# Design review: a nanobody against a CoA-binding domain-containing protein

Target, CoA-binding domain-containing protein: MERDSCTDDDIRKIYTLKNIAVVGMSKNPDKAAHYVPRYLIDNGFNVIPVNPTATEILGRKCYPTLLDVPDTVDIVDVFRPSDQVLQVIEESVKIKPKVIWLQEGIHNLEAEDVARKAGIPIVVFNRCMLAEHQRLF

Starting binder, a nanobody, numbered sequentially along its chain: DVQLVESGGGLVQPGGSLRLSCAASESVSDDDFSAWYRQGPGEQRELVAVILLGDSINYADSVKGRFTISRDNAKNMVYLLMSNLRPEDTAVYYCNRLITSPWGQGTQVTVSS

Modelled complex:
Amino acid sequence: MERDSCTDDDIRKIYTLKNIAVVGMSKNPDKAAHYVPRYLIDNGFNVIPVNPTATEILGRKCYPTLLDVPDTVDIVDVFRPSDQVLQVIEESVKIKPKVIWLQEGIHNLEAEDVARKAGIPIVVFNRCMLAEHQRLF
Amino acid sequence: DVQLVESGGGLVQPGGSLRLSCAASESVSDDDFSAWYRQGPGEQRELVAVILLGDSINYADSVKGRFTISRDNAKNMVYLLMSNLRPEDTAVYYCNRLITSPWGQGTQVTVSS
């Protein structure tokens, strides 16, 4: 599976951003969409859950959509199947994050092109934010 | 924080060229991503180009093939070479370090016959 063109130095710099909206965050502790954001919380990131089926995850207010998030969002971290990513990207571009990060196993060329054409400066894909953080720090 | 100052704007005829410069106050050892944005009359600020630490570059579709972003880390400089300029390129151009810098005053580019 293809990866983005980011170098390790690029990825390290991205981790200086603190406000992360996690789309598709899960209440189920066995899922990556739960334990990856938990790791990020434990490492000092401001995680904002986005999931229409929950009101709170890991003690944090959960918002139904990205457009409902009142906070500044630096990174949109996506845990949705590759065939649903386009809809998430179309919402993401309206809030103008600096980074859209598609988690491991997620790759959608059309959605990535839409993000770049809409002026999102950095798109990361097919990487796990937990795994990359452990590898680089 | 890094302070950025844009220069090199001006009035140019369609088809002309300009080179914008962005001066930074910090040393090369604390690098950030670098980007150019622009804001046309009555419009929102939009991304023009970005260059990453590993030299990967992304351009807005509207400028691809006509504009070139580059940097000289030894001089703490970022450049935007604009070629084949069109009236729709008229805007205030801003450089920005994506993560850490505030917006400067920008430099005006006007493309007019």
């Amino acid at each position: 599976m293809e990866r983005d063109s980011c170098t390790d130095d690029d990825i390290r710099k991205i981790y200086t951003l603190k406000n992360i909206a996690v789309v598709g965050m899960s209440k189920n502790p066995d899922k990556a969409a739960h334990y990856v954001p938990r790791y990020l919380i434990d490492n000092g990131f401001n995680v904002i859950p986005v999931n229409p089926t929950a009101t709170e995850i890991l003690g944090r207010k959960c918002y139904p959509t990205l457009l409902d998030v009142p906070d500044t969002v630096d990174i949109v971290d996506v845990f949705r199947p590759s065939d649903q990513v386009l809809q998430v990207i179309e919402e993401s571009v309206k809030i103008k994050p600096k980074v859209i990060w598609l988690q491991e196993g997620i790759h959608n060329l059309e959605a990535e092109d839409v993000a770049r054409k809409a002026g999102i400066p950095i798109v990361v894909f097919n990487r796990c934010m937990l795994a990359e953080h452990q590898r680089l720090f | 924080d890094v302070q950025l100052v844009e220069s090199g704007g001006g009035l140019v005829q369609p088809g002309g060229s300009l080179r914008l410069s962005c001066a930074a106050s910090e040393s090369v050892s604390d690098d950030d991503f670098s980007a150019w944005y622009r804001q046309g009359p009555g419009e929102q600020r939009e991304l023009v180009a970005v260059i990453l630490l590993g030299d990967s570059i992304n351009y807005a579709d509207s400028v691809k093939g006509r504009f070139t972003i580059s940097r000289d880390n030894a001089k703490n400089m970022v450049y935007l070479l604009m070629s084949n300029l069109r009236p729709e390129d008229t805007a205030v151009y801003y450089c920005n370090r994506l993560i850490t810098s505030p917006w400067g005053q920008g430099t005006q580019v006007t493309v007019s016959s």

Every verdict on binding below is a prediction drawn from a modelled interface; structures and outcomes alike were computed, and nothing was measured.

## Trial 1: N58Y/I99T

N58Y sits in CDR2, where Asn58 only grazed the target's Arg116 and Pro121. I99T sits in CDR3, where Ile99 packed against target Lys13 and Leu17 and its backbone hydrogen-bonded to target Lys98.

With N58Y/I99T, the overall complex was predicted to be more tightly bound, and both mutations entered the working design. Tyr58 now packed against Arg116, while Thr99 kept only Lys13. Elsewhere, binder Tyr37 gained a hydrogen bond to the backbone of Gly119, and binder Asp30 lost its salt bridge with Lys13. A plausible reason for the gain is that the broad tyrosine ring covers Arg116 better than asparagine did.

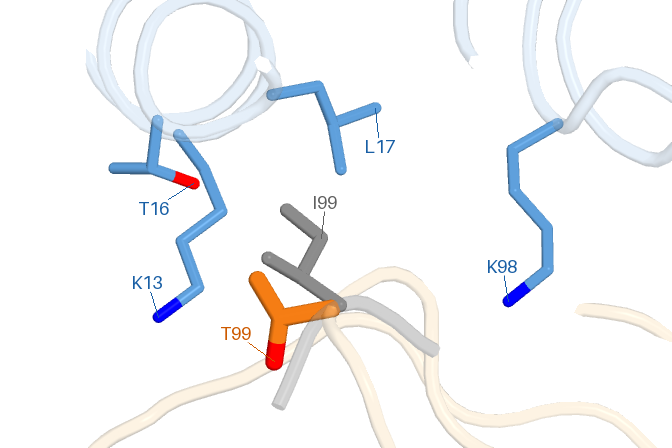
Close-up of I99T, with the old side chain in gray, the new one in orange and target residues Lys13, Thr16, Leu17 and Lys98 in blue. Throughout, dashed lines are the polar contacts of just the one model drawn; only those that persist from model to model count as bonds in the text.

## Trial 2: L52V/L98R

Leu52, in CDR2, packed against target Asp10. Leu98, in CDR3, now lay against target Lys13, Ile14, Leu17 and Lys98, with a backbone hydrogen bond to Lys98.

For mutant L52V/L98R, target binding was predicted to be greatly diminished, so the working design stood. The model gave no trustworthy placement, leaving no new contacts to read. L98R probably hurt by bringing a positive charge towards two target lysines, though the effect of L52V cannot be separated.

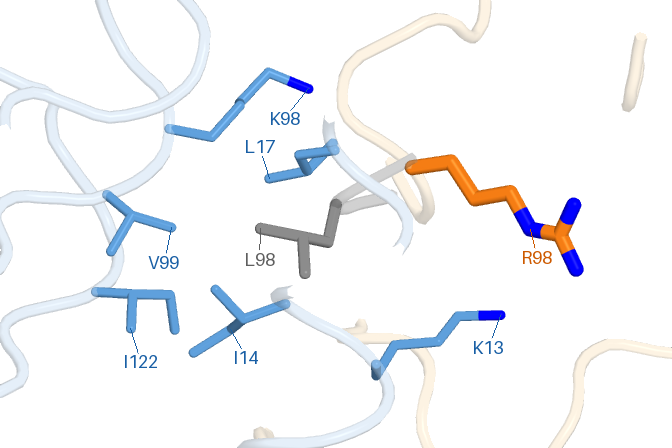
L98R laid onto the earlier design's pose, near target residues Lys13, Ile14, Leu17 and Lys98.

## Trial 3: G54Y/L98Y

Gly54, in CDR2, has no side chain; its backbone hydrogen-bonded to target Asp10. Leu98 was still the nonpolar CDR3 residue resting on Lys13, Ile14, Leu17 and Lys98.

With G54Y/L98Y, the association of this binder with the target was predicted to deteriorate severely, and neither mutation was kept. The variant's pose was too uncertain to interpret. Both mutations add a large ring, so crowding is a reasonable suspicion, but the trial cannot say at which position.

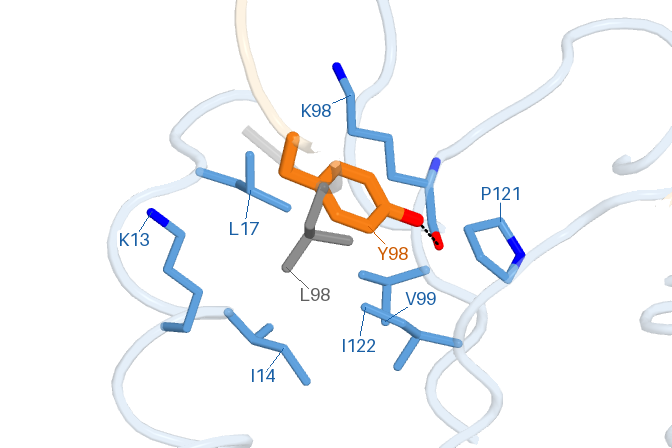
Close-up of L98Y beside target residues Lys13, Leu17, Lys98 and Ile122.

## Trial 4: F33Y/L98Y

Phe33, in CDR1, packed against target Asp10, Lys13, Ile14 and Ile122. Leu98 again supplied its nonpolar contacts and its backbone hydrogen bond to target Lys98.

Carrying F33Y/L98Y, the binder was predicted to bind far worse than the working design, which was left unchanged. No dependable contacts came out of the model. F33Y adds only a hydroxyl group, whereas L98Y adds considerable bulk. The larger change is the likelier culprit, but that remains a guess.

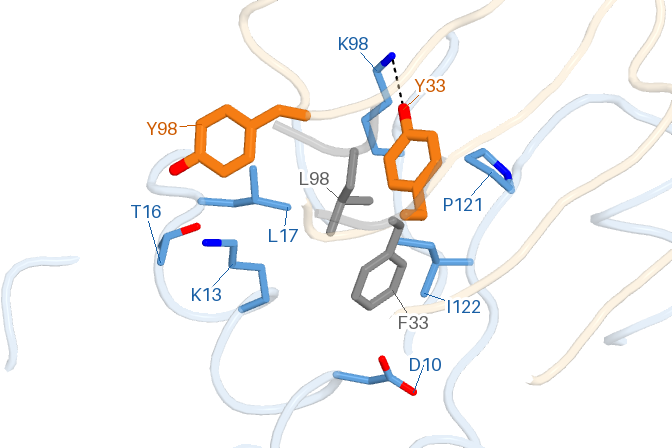
Close-up of F33Y and L98Y with target residues Asp10, Lys13, Lys98 and Ile122.

## Trial 5: D32Q/F33E

These neighbours sit in CDR1. Asp32 packed against target Lys13, and Phe33 covered Asp10, Lys13, Ile14 and Ile122.

With D32Q/F33E, the overall complex was predicted to be much more loosely bound, and the working design carried on as before. The variant could not be placed reliably. F33E probably cost the most, since it swaps a nonpolar ring for a charged chain beside target Ile14 and Ile122, but D32Q may have contributed.

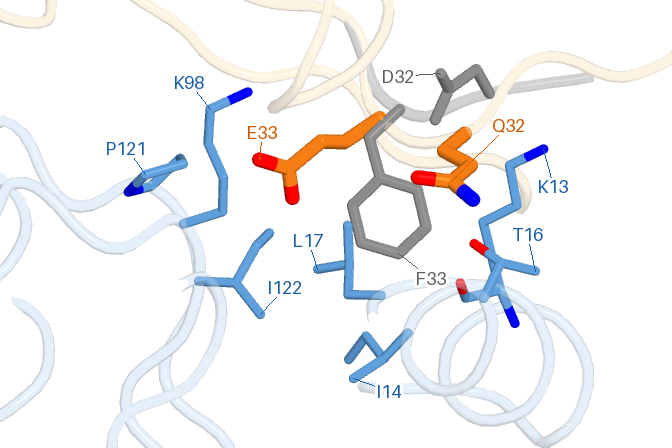
D32Q and F33E laid onto the earlier design's pose, near target residues Lys13, Ile14 and Ile122.

## Trial 6: L53F/L98Y

Leu53, in CDR2, packed against target Asp9 and Lys13, and its backbone hydrogen-bonded to Asp10. Leu98 kept the CDR3 contacts already described.

For mutant L53F/L98Y, target binding was predicted to be sharply diminished, and both mutations were dropped. Once more there was no pose firm enough to give contacts. Each mutation replaces leucine with a bulkier aromatic residue, so a poor fit is possible at either site or both.

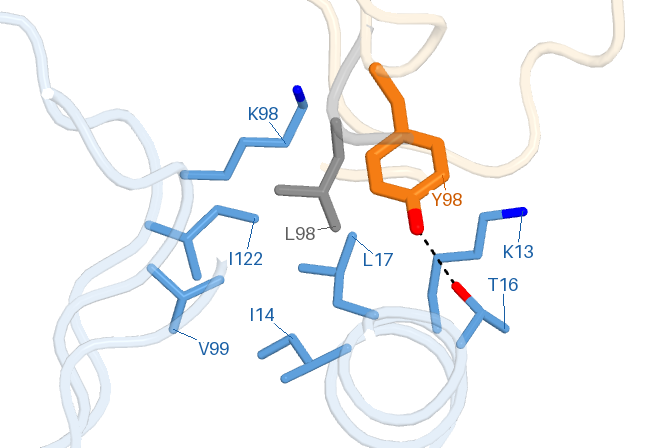
Close-up of L98Y near target residues Lys13, Ile14, Leu17 and Lys98.

## Trial 7: S56T/L98Y

Ser56, in CDR2, used its side chain to hydrogen-bond to the backbone of target Ser5. Leu98 packed against Lys13, Ile14, Leu17 and Lys98.

With S56T/L98Y, the association of this binder with the target was predicted to weaken greatly, and the working design held its place. Here the contacts could be read. Thr56 packed against Ser5 but no longer formed the hydrogen bond, while Tyr98 kept every contact listed for Leu98, including the one made by its backbone. One lost hydrogen bond seems too little to account for so large a drop; the contacts leave it largely unexplained.

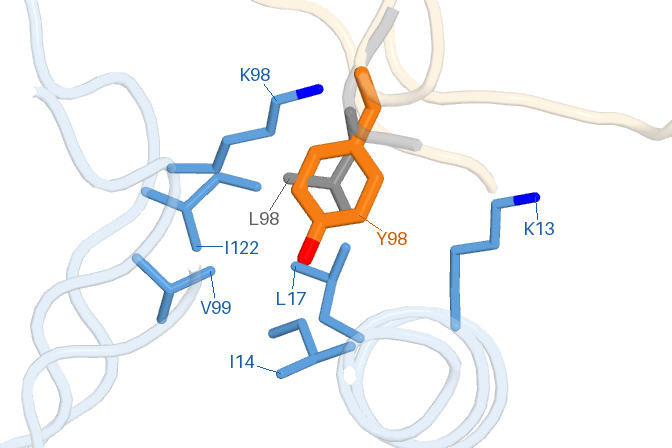
Close-up of L98Y with target residues Lys13, Ile14, Leu17 and Lys98.

## Trial 8: L53V/L98V

Both mutations trim leucine to valine. Leu53 packed against target Asp9 and Lys13, with a backbone hydrogen bond to Asp10; Leu98 packed against Lys13, Ile14, Leu17 and Lys98, with its own backbone bond to Lys98.

Carrying L53V/L98V, the binder was predicted to bind better than the previous working design, and both mutations were carried forward. Val53 kept its contacts and also packed against Asp10. Val98 kept its backbone bond, exchanging most of its old packing for Lys98 and Pro121, while binder Thr99 now reached Leu17. The shorter nonpolar side chains may simply fit better, though the two effects cannot be divided.

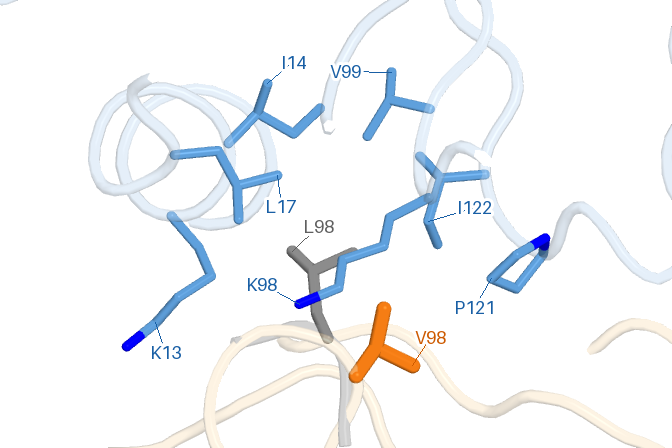
Close-up of L98V with target residues Lys13, Leu17, Lys98 and Pro121.

## Trial 9: F33Y/L52A

Phe33 still covered target Asp10, Lys13, Ile14 and Ile122, and Leu52 still packed against Asp10.

With F33Y/L52A, the overall complex was predicted to be more loosely bound, a plain loss but not a collapse. Neither mutation was retained. Tyr33 gained a side-chain hydrogen bond to the backbone of Asp10 but lost Ile14, and Ala52 scarcely reached Asp10. The reduced nonpolar packing probably outweighed the new bond.

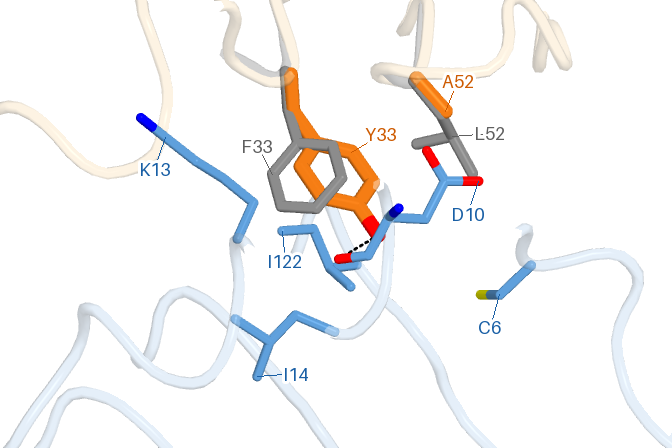
Close-up of F33Y and L52A with target residues Asp10, Lys13, Ile14 and Ile122.

## Trial 10: F33T/V50P

Phe33 made the same four contacts as before. Val50, in CDR2, packed against target Pro121.

For mutant F33T/V50P, target binding was predicted to be heavily diminished, and the working design did not change. The model offered no usable placement. Threonine is smaller and more polar than phenylalanine, so lost packing is a likely factor; V50P could also have done harm.

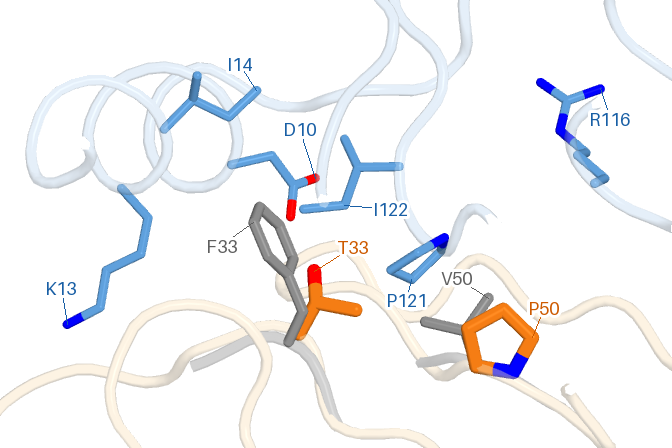
Close-up of F33T and V50P near target residues Asp10, Ile14, Pro121 and Ile122.

## Trial 11: F33Q/V50H

The same two positions were changed again, Phe33 over its patch of Asp10, Lys13, Ile14 and Ile122, and Val50 against Pro121.

With F33Q/V50H, the association of this binder with the target was predicted to deteriorate badly, and both mutations were left behind. New contacts could not be assigned with any confidence. Both replacements put polar groups where nonpolar side chains had packed, which probably suits the site poorly.

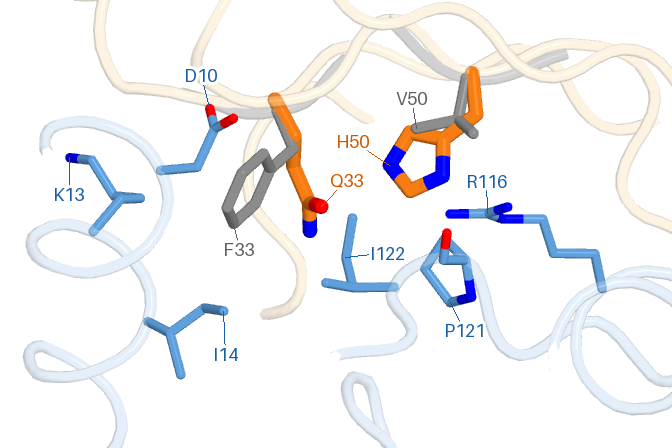
F33Q and V50H laid onto the earlier design's pose, near target residues Lys13, Ile14, Pro121 and Ile122.

## Trial 12: V98T/T99R

Val98 packed against target Lys98 and Pro121 and held the backbone hydrogen bond to Lys98. Its CDR3 neighbour, Thr99, packed against Lys13 and Leu17.

Carrying V98T/T99R, the binder was predicted to bind far worse than the working design, which stayed in force. The pose was again unreliable. T99R likely introduced repulsion by adding positive charge near Lys13, while V98T swapped a nonpolar side chain for a polar one of similar size.

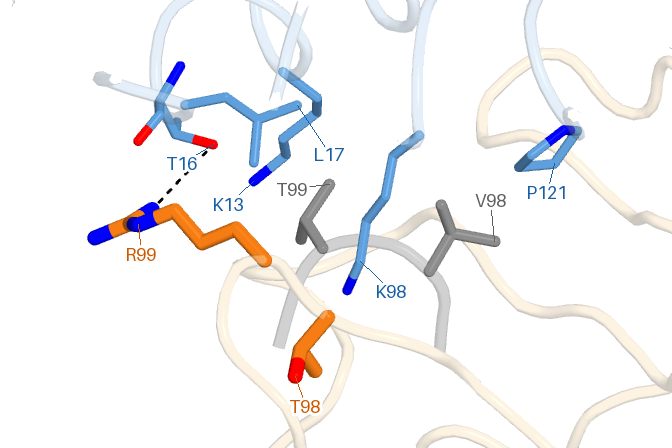
Close-up of V98T and T99R with target residues Lys13, Leu17, Lys98 and Pro121.

## Trial 13: D32G/V98F

Asp32 now only brushed target Lys13. Val98 had its packing on Lys98 and Pro121 and its backbone bond to Lys98.

With D32G/V98F, the overall complex was predicted to be far more loosely bound, and the working design was kept. Phe98 packed against Lys13, Ile14, Leu17 and Ile122 but lost the backbone hydrogen bond. Binder Phe33 moved off Asp10 and Lys13 and onto Lys98 and Pro121. The larger ring at 98 may have displaced Phe33 from its patch.

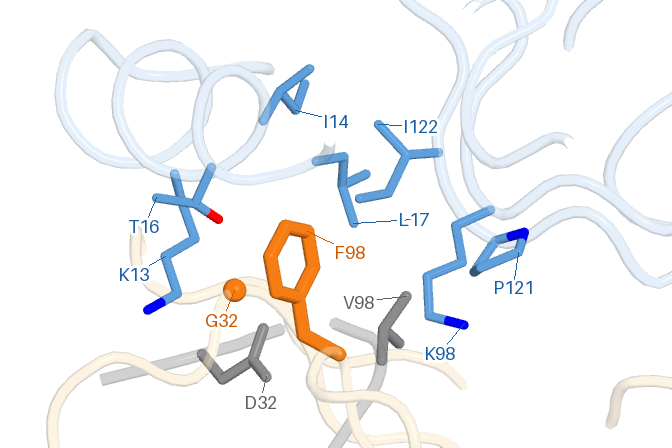
Close-up of D32G and V98F with target residues Lys13, Ile14, Leu17 and Ile122.

## Trial 14: D31V/L52A

Asp31, in CDR1, made a backbone hydrogen bond to target Lys13. Leu52 packed against Asp10.

For mutant D31V/L52A, target binding was predicted to be enhanced, and both mutations joined the working design. Yet Val31 hardly met Lys13, Ala52 hardly met Asp10, and binder Arg97 came close to Lys13, a pairing of like charges. The listed contacts do not explain the improvement.

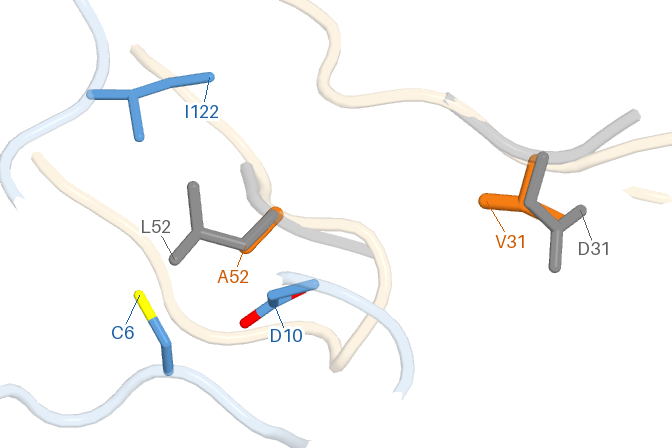
Close-up of D31V and L52A with target residues Cys6, Asp10 and Ile122.

## Trial 15: S56T/T99N

Ser56 by now made only slight contact with target Ser5, and Thr99 packed against Leu17.

With S56T/T99N, the association of this binder with the target was predicted to worsen greatly, so neither mutation went forward. Thr56 changed little. Asn99 lost Leu17 and only skimmed Thr16, while binder Val98 shifted from Pro121 to Leu17. Asparagine's greater polarity may suit Leu17 less well, but that hardly accounts for the size of the loss.

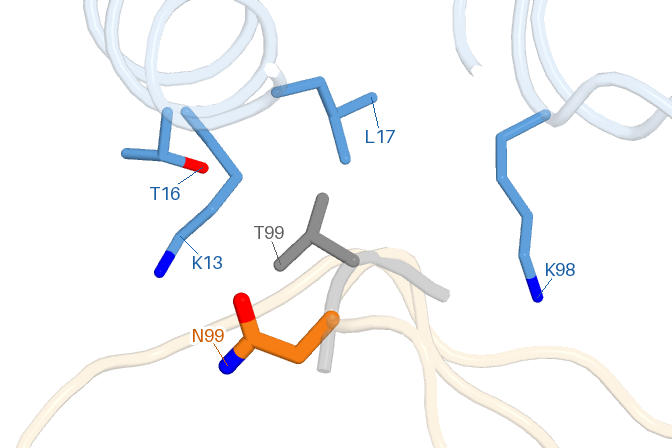
Close-up of T99N with target residues Lys13, Thr16, Leu17 and Lys98.

## Trial 16: A52R/V53K

Ala52 made little contact with Asp10. Val53 packed against target Asp9, Asp10 and Lys13, with its backbone bonded to Asp10.

Carrying A52R/V53K, the binder was predicted to bind far worse than the working design, which remained as it was. No contacts could be trusted. Nearby Asp9 and Asp10 might have welcomed positive charge, but Lys13 and Arg116 would repel it, and both new side chains are long. Bulk and charge cannot be told apart here.

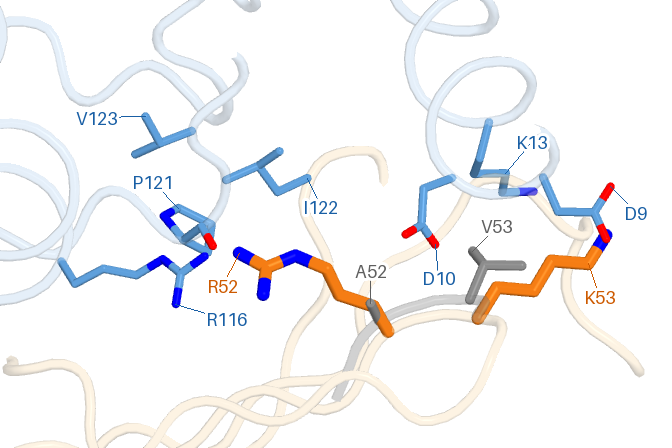
A52R and V53K laid onto the earlier design's pose, near target residues Asp9, Asp10, Lys13 and Arg116.

## Trial 17: F33G/V53N

Phe33 packed against Asp10, Lys13, Ile14 and Ile122; Val53 held Asp9, Asp10 and Lys13.

With F33G/V53N, the overall complex was predicted to be much more loosely bound, and both mutations were set aside. The model did not settle on a credible pose. F33G removes the whole aromatic side chain, so lost packing is the likeliest reason, with V53N a possible contributor.

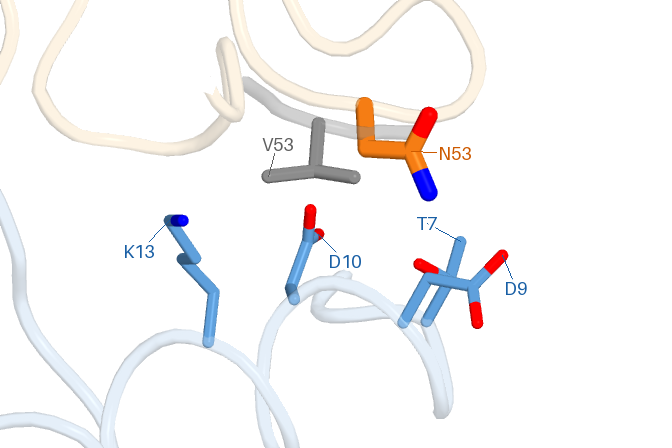
V53N laid onto the earlier design's pose, near target residues Thr7, Asp9, Asp10 and Lys13.

## Trial 18: F33V/A52H

Phe33 was once more over its four-residue patch, and Ala52 was barely in reach of Asp10.

For mutant F33V/A52H, target binding was predicted to be profoundly diminished, and the working design was not altered. Val33 kept only Ile122. His52 packed against Ser5 and Asp10 and hydrogen-bonded to Arg116, but binder Leu47 lost Pro121 and Val53 lost Lys13. The new histidine contacts apparently did not make up for the smaller side chain at 33.

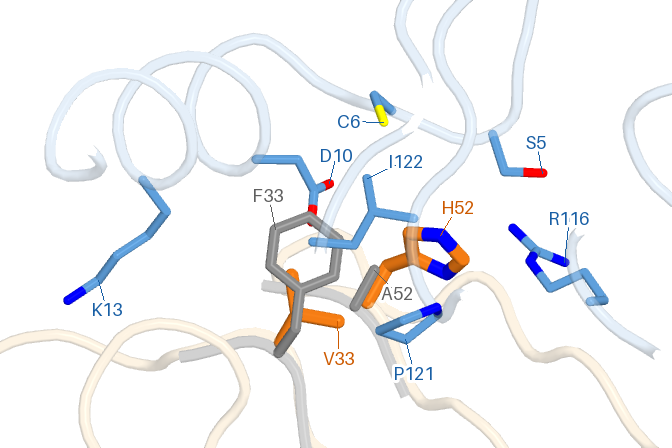
Close-up of F33V and A52H with target residues Ser5, Asp10, Arg116 and Ile122.

## The final design and what this target wants

The best design overall was the one set in trial 14, predicted to bind far better than the start. It carries D31V, L52A, L53V, N58Y, L98V and I99T.

Final design: DVQLVESGGGLVQPGGSLRLSCAASESVSDVDFSAWYRQGPGEQRELVAVIAVGDSIYYADSVKGRFTISRDNAKNMVYLLMSNLRPEDTAVYYCNRVTTSPWGQGTQVTVSS

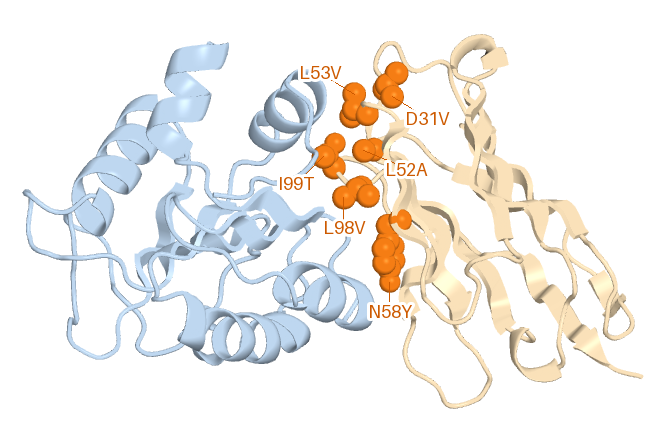
The whole final complex, with the target in pale blue, the binder in pale orange and the side chains that differ from the start as orange spheres.

The predictions favor phenylalanine at 33, over Asp10, Lys13, Ile14 and Ile122. Six different replacements there all came out worse, though always alongside a second mutation. They also favor a compact nonpolar residue at 98, by Lys98 and Pro121: valine did well, while arginine, tyrosine, threonine and phenylalanine appeared only in losing pairs. Valine at 53 suits the Asp9, Asp10 and Lys13 patch, and tyrosine at 58 covers Arg116.

Small residues look best at 52 and 99. Alanine at 52 lost alongside F33Y but won alongside D31V, and threonine at 99 outlasted arginine and asparagine. Keeping Val50 against Pro121 and Gly54 by Asp10 is the cautious choice, since their replacements were tried only in losing pairs.

What to avoid is extra bulk at 98, polar or shortened side chains at 33, and added positive charge near Lys13. Because every trial paired two mutations, each lesson about a single position remains provisional.